Substitutions in a minibinder against a cyanobacterial PadR family regulator

The target is a PadR family transcriptional regulator from Cyanophyceae.

Target sequence: MAISHAILAALLECSCSGYDLSKRFAGSVGFFWHATQQQIYRELSKLEEQGYAIAEVIHQEGRPDKKVLSITETGKDFLRDWIKEPLEVSPLKDELLVKMFAGELVAKATIIKELENHRSQHKITLNTYLAIKNKFFPEPNTLPLIEKYRYLTLQKGISHETEWLSWCENAIAFLQEA

Starting minibinder: GEEFRKRLMSIAEQLLGLADKHPDMSYDMARRLLDLAAFTTQAEDEDTLEMIEIEMEEIRKELQ

Modelled complex:
């Protein structure tokens, strides 16, 4: 399953706790993969059992013990084989577009309110991605290849959120003129 | 719900505001802060929100 590969890819970049991994899934690694914390922890347990990840318990004074996970050489082989496999384009599925398509069943204000809520969410997500870009990738053309791969995932996330924000703004304006 | 989402958006904005207020913070702190902001935009339950708030206060203390 692709969540296993996404977790291993994140651990390849940096060993971390499950909590830190959840944050990284939202941020610098996970611009393209959504998973709940429950899904992540469940999959981490499976990856440990399979020998693809290994845990080290770190004792912390005055705090609960910290479990840090790292990818193993066997985990790297598993991820490598998967990367070599061809991948098909993912189909679009979007509940907001379904609501829009059936919008005749509700007042126009209901649709506009949903668009305004989505606009706000996309704006903050985009600003977060731009902050990451400006801090970690100010000169992307000078990056070593390994960092260029990671930059491209962020760049795709920025493009995605920019388009969503623009579409929401245009849709609100279009509907308000009606 | 809508109230939950408004709280999340407010927290994410506060985290981004901390980054603006502290342009000289270390790369490690900036990475931590910005990953937390991104994580906040995707949070789905109250337990996660509580963890985020705790970490935000830890970051505030470290930046003072």
């Amino acid at each position: 399953m692709a969540i296993s590969h996404a977790i291993l890819a994140a651990l390849l970049e940096c060993s971390c706790s499950g909590y830190d991994l959840s944050k990284r899934f939202a941020g610098s690694v996970g611009f393209f993969w959504h998973a709940t914390q429950q899904q992540i922890y469940r999959e981490l347990s499976k990856l440990e059992e399979q020998g693809y990840a290994i845990a080290e318990v770190i004792h912390q004074e005055g705090r609960p013990d910290k479990k840090v996970l790292s990818i193993t050489e066997t985990g790297k082989d598993f991820l490598r084989d998967w990367i070599k496999e061809p991948l098909e384009v993912s189909p679009l599925k979007d509940e907001l577009l379904v609501k829009m398509f059936a919008g005749e069943l509700v007042a126009k204000a209901t649709i506009i309110k949903e668009l305004e809520n989505h606009r706000s969410q996309h704006k903050i997500t985009l600003n977060t991605y731009l902050a990451i870009k400006n801090k970690f990738f100010p000169e992307p053309n000078t990056l070593p290849l390994i960092e260029k791969y990671r930059y491209l995932t962020l760049q795709k996330g920025i493009s995605h959120e920019t388009e969503w924000l623009s579409w929401c703004e245009n849709a609100i304006a279009f509907l308000q003129e009606a | 719900g809508e109230e939950f989402r408004k709280r999340l958006m407010s927290i994410a904005e506060q985290l981004l505001g901390l980054a603006d207020k502290h342009p000289d913070m270390s790369y490690d702190m900036a990475r931590r802060l910005l990953d937390l902001a991104a994580f906040t935009t995707q949070a789905e339950d109250e337990d996660t929100l509580e963890m985020i708030e705790i970490e935000m206060e830890e970051i505030r203390k470290e930046l003072q």

All structures and effects on binding here are computational predictions, not measurements.

The first design is R7K+Y27R+A37L, and its predicted effect is neutral. On the binder's second helix, R27 and L37 rest against the target's F136 and T128, which the old side chains only grazed, while position 7 stays off the interface. Binder M9 loses the target's Q121, possibly offsetting that packing. The starting sequence remains the parent, the best design so far.

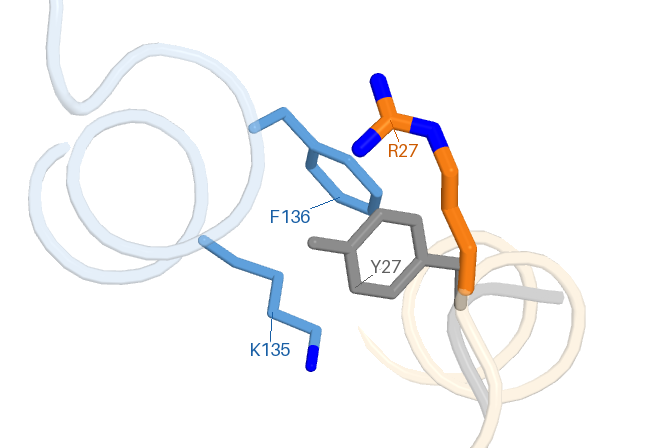
Y27R beside the target's K135 and F136, with the old side chain gray, the new one orange and target residues blue. Dashes in these pictures mark polar contacts in a single prediction; the discussion ignores those that don't recur across predictions.

E44V makes no appreciable predicted difference. The loop glutamate hydrogen-bonds to the target's H34, whereas valine finds no lasting partner. That bond appears dispensable, and the parent stays.

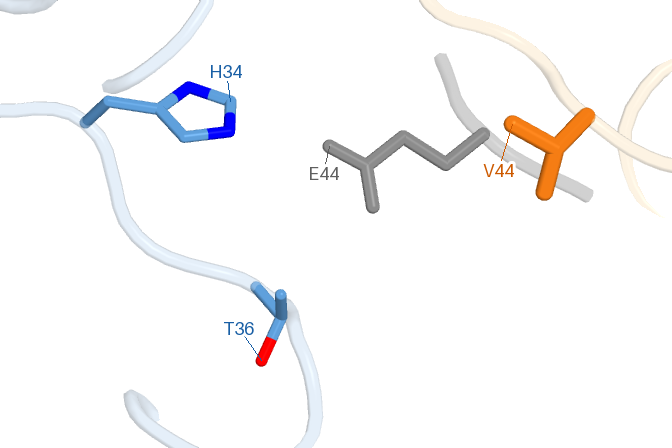
E44V with the target's H34 and T36.

For E13I+P23L+L36S, the predicted effect is again neutral. I13 gives up the glutamate's contact with target I124, the small S36 hardly reaches target K23, and loop position 23 still just brushes target K135. Several other contacts go and one salt bridge appears, with no net benefit, so nothing is kept.

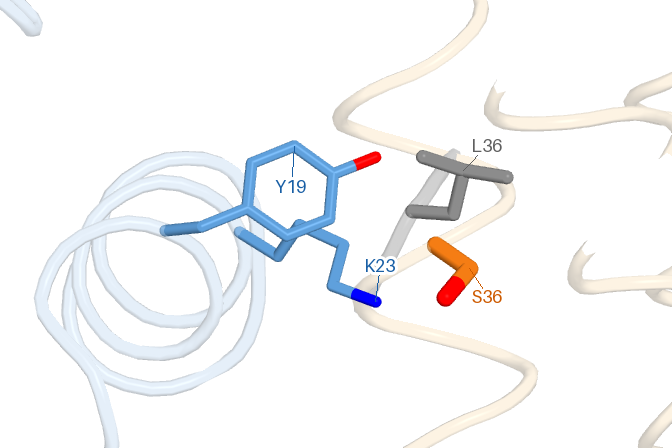
L36S with the target's Y19 and K23.

T41K has a positive predicted effect. The threonine, on helix 2, lightly touches the target's I124 and T125, and the lysine has no stable contact at all. Elsewhere, binder E58 gains a salt bridge to target R63, binder E2 loses one to target K113, and binder M9 leaves target Q121 and I124. These contacts do not readily explain the gain. This design becomes the parent.

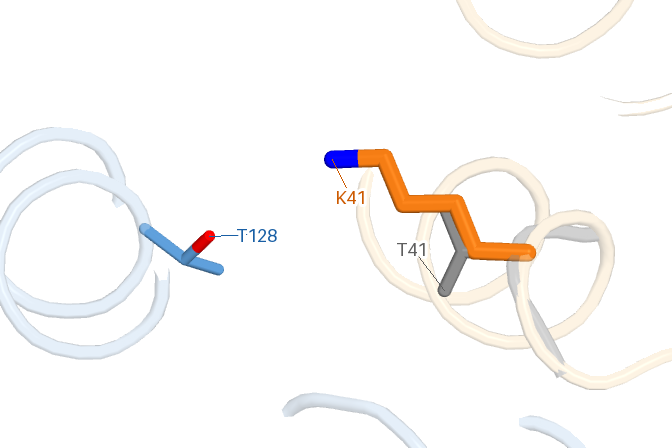
T41K near the target's T128, with the old binder laid onto the new pose.

M51Q leaves the prediction essentially unchanged. Methionine on helix 3 lies against the target's Y19, while the more polar glutamine only skims it. Close packing there seems optional, and the parent keeps M51.

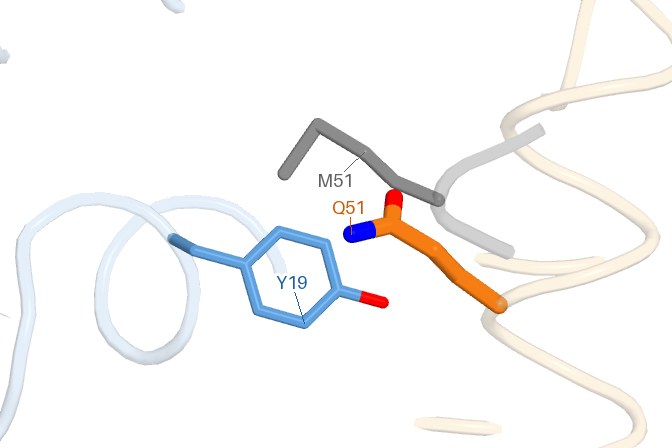
M51Q with the target's Y19.

With H22L+Y27H+A30E, the predicted effect is strongly negative. No reliable binding arrangement emerges, so only the old contacts can be read: binder Y27 and A30 both sit against target F136, and loop residue H22 grazes target K135. A larger, charged residue at 30 may fit poorly beside an aromatic ring, but any of the three substitutions could be responsible. All are dropped.

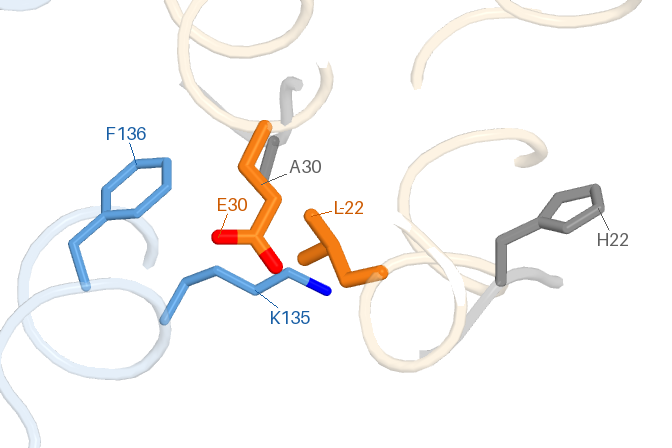
H22L and A30E near the target's K135 and F136, with the variant laid onto the earlier design's pose.

P23Q+F39Y+E55K also comes out strongly negative in the prediction, and its placement is uncertain. In the parent, binder F39 nestles among target Y19, S22, K23, A26 and Q37, where an added hydroxyl might not fit. Binder E55 hydrogen-bonds to target Y19 and forms a salt bridge with target K23, so lysine would replace attraction with repulsion there. P23 only brushes target K135, though proline may help shape the binder's loop. The causes cannot be separated, and the parent stands.

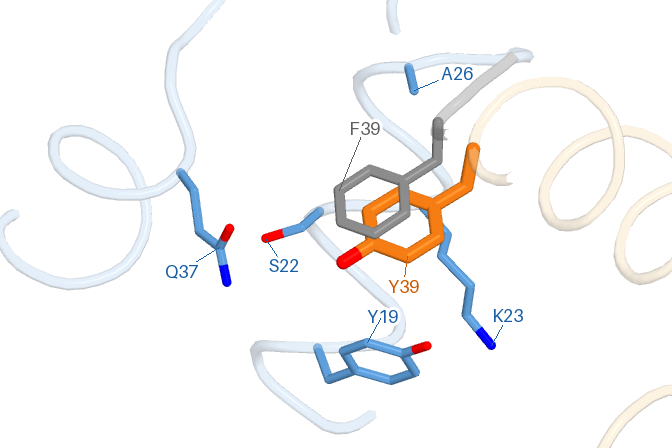
F39Y among the target's Y19, S22, K23, A26 and Q37.

The predicted effect of A12I is negative. Neither alanine nor isoleucine at this helix 1 position holds a contact with the target, so the interface offers no clear explanation. Alanine stays.

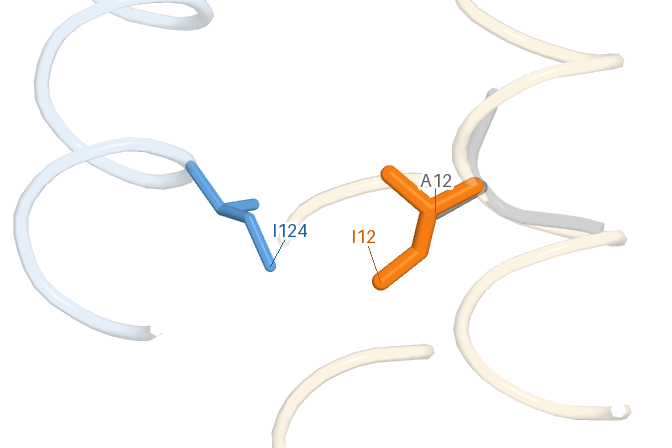
A12I near the target's I124, with the old binder laid onto the new pose.

K41V likewise has a negative predicted effect. Valine packs against target I124, which lysine did not, and the starting contacts of binder E2 and M9 return. Added contacts evidently do not guarantee a better prediction, and the parent retains K41.

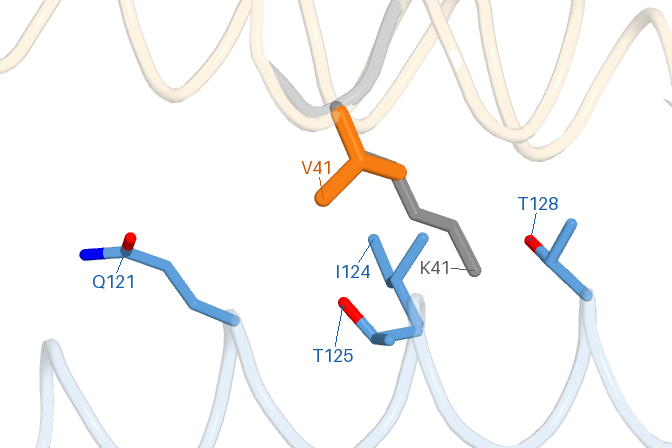
K41V with the target's Q121, I124, T125 and T128, the old binder laid onto the new pose.

Next is Q42Y+T48F+M51H, whose predicted effect is negative. The variant cannot be placed with confidence. In the parent, binder Q42 touches target A26, M51 touches target Y19, and T48 has no regular partner. Three new rings may crowd this end of the interface, but none is tested alone and none is kept.

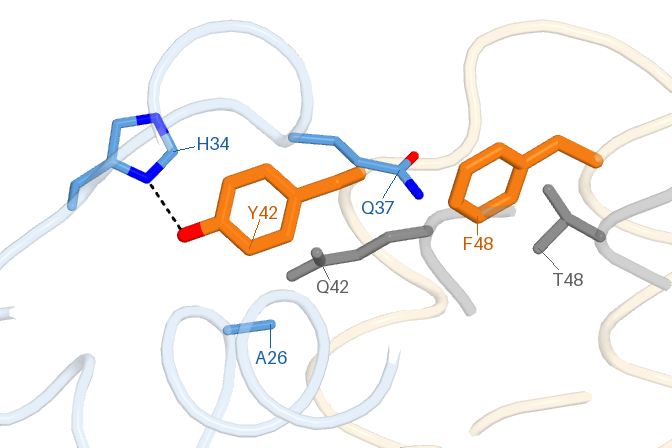
Q42Y and T48F with the target's A26, H34 and Q37.

E3A+Y27R+K41V produces a strongly positive predicted effect. R27 packs against target F136 as tyrosine did, plausibly through its long side chain and flat, charged tip. V41 meets the hydrophobic target I124, and position 3 remains away from the interface. The binder also shifts, bringing its R5 onto target Q121 and its M9 onto target S120 and I124. Binder R32 no longer sits near the like-charged target K23, although a salt bridge and a hydrogen bond are lost elsewhere.

K41V alone was unfavorable, and Y27R was part of a neutral design, so the gain may depend on the combination and the shifted pose. E3A is never tested separately. All three carry forward into the new parent.

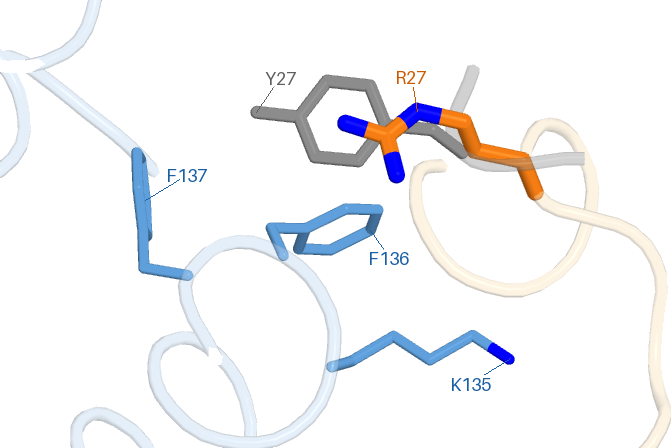
Y27R with the target's K135, F136 and F137.

A12I+A19V+M51Q is neutral in its predicted effect. Position 12 now reaches target I124 with either side chain, position 19 touches nothing consistently, and Q51 maintains the packing on target Y19. Binder V41 moves from target I124 to T125 and T128. The earlier cost of A12I is not evident, perhaps because the pose or accompanying substitutions differ. The parent is unchanged.

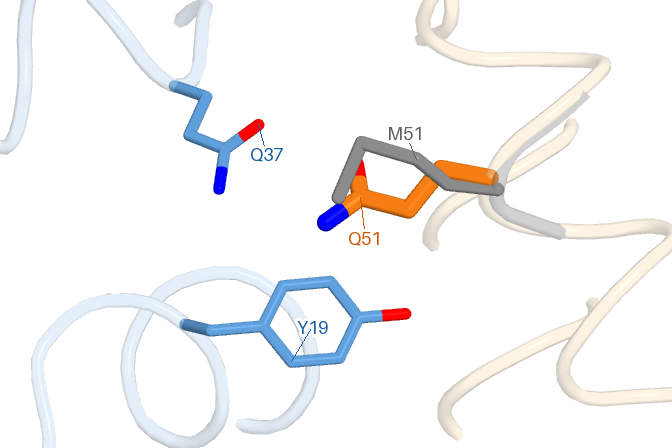
M51Q with the target's Y19 and Q37.

D47E+M51Q+E62A brings no real predicted change either. Positions 47 and 62 on helix 3 stay clear of the target, which probably explains their tolerance, and Q51 again lies against target Y19. Binder E44 gains packing on target H34 while V41 loses target I124. These substitutions are not adopted.

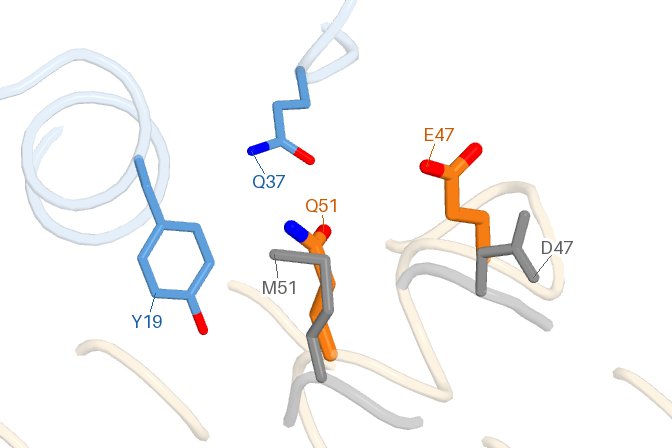
M51Q and D47E with the target's Y19 and Q37.

A30G+L34I+E55K has a strongly negative predicted effect, with no dependable pose. In the parent, binder A30 touches target K135, and binder L34 fits against target A131, I132 and K135. Glycine removes a methyl group and tends to destabilize helices, while isoleucine branches closer to the backbone than leucine. E55K again removes the acid paired with target K23. Both designs containing it fare very poorly, which casts suspicion on it without isolating it. The parent stays.

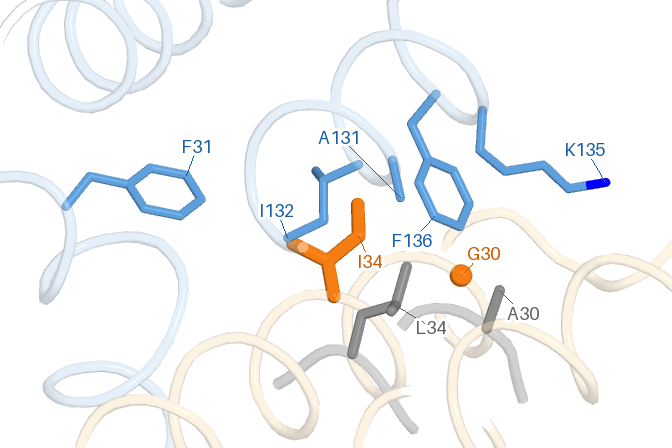
L34I and A30G with the target's F31, A131, I132, K135 and F136.

M51Q alone, on the current parent, is predicted to be neutral. Glutamine and methionine both pack against target Y19, suggesting that either flexible side chain of this size will serve. Methionine is retained.

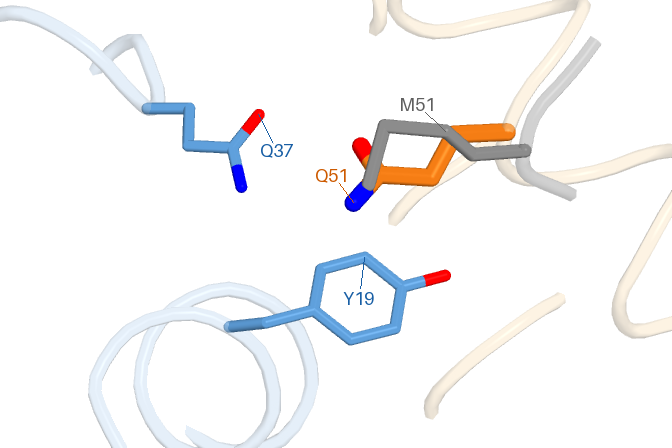
M51Q beside the target's Y19 and Q37.

For I52A, the predicted effect is negligible. Neither residue at this helix 3 position engages the target. Binder F39 loses target A26, while binder Q42 gains a hydrogen bond to that residue's backbone and E44 touches target T36. These changes may balance out, and the parent keeps I52.

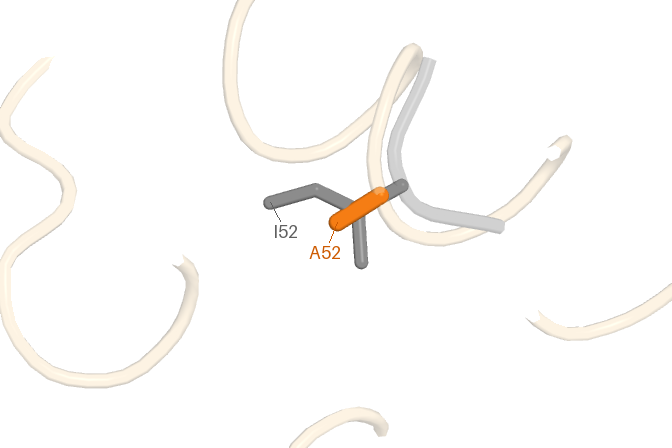
I52A, with no target residue close enough to be drawn.

M9I has a neutral predicted effect. Methionine on helix 1 spans target S120 and I124, whereas the shorter isoleucine reaches only S120. The extra reach seems to matter little, and M9 stays.

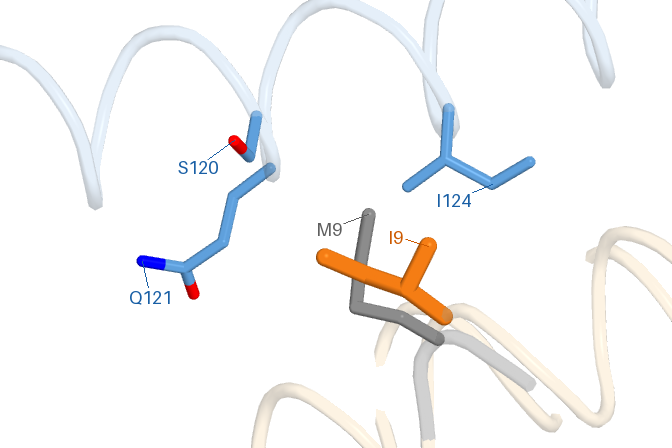
M9I with the target's S120, Q121 and I124.

The best design overall is the one made by E3A+Y27R+K41V, which differs from the start by E3A+Y27R+T41V. Its modelled interface is confident, and its predicted binding is far better than the starting design's.

Final sequence: GEAFRKRLMSIAEQLLGLADKHPDMSRDMARRLLDLAAFTVQAEDEDTLEMIEIEMEEIRKELQ

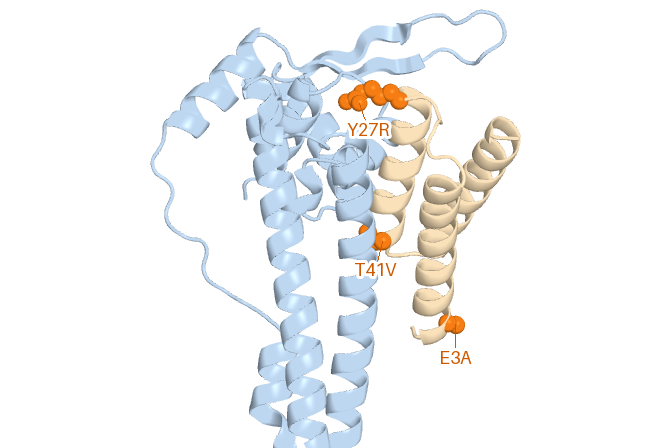
The whole final complex, with the target pale blue, the binder pale orange and side chains that differ from the start as orange spheres.

The predictions favor a binder that covers two patches of this target. Along the target helix from S120 to F136, binder M9, A12, L16, L34 and V41 supply mostly hydrophobic packing, with R5 and E13 alongside. Near target K135 and F136, the favored arrangement has a small alanine at binder position 30, leucine at 34 and arginine at 27. Valine at 41 is favored only together with A3 and R27.

At the target's Y19 to A26 patch, the predictions favor phenylalanine at binder position 39 and acidic residues facing the target's positive charges: E55 opposite K23 and D35 opposite R24. Binder position 51 accepts methionine or glutamine, and positions 9, 44 and 52 each tolerate the single substitution tried.

The substitutions to be wary of are lysine at binder position 55, glutamate or glycine at 30, isoleucine at 34, tyrosine at 39, and several new rings around 42 to 51. Each was tried only with other substitutions, so these warnings are inferences from predicted outcomes.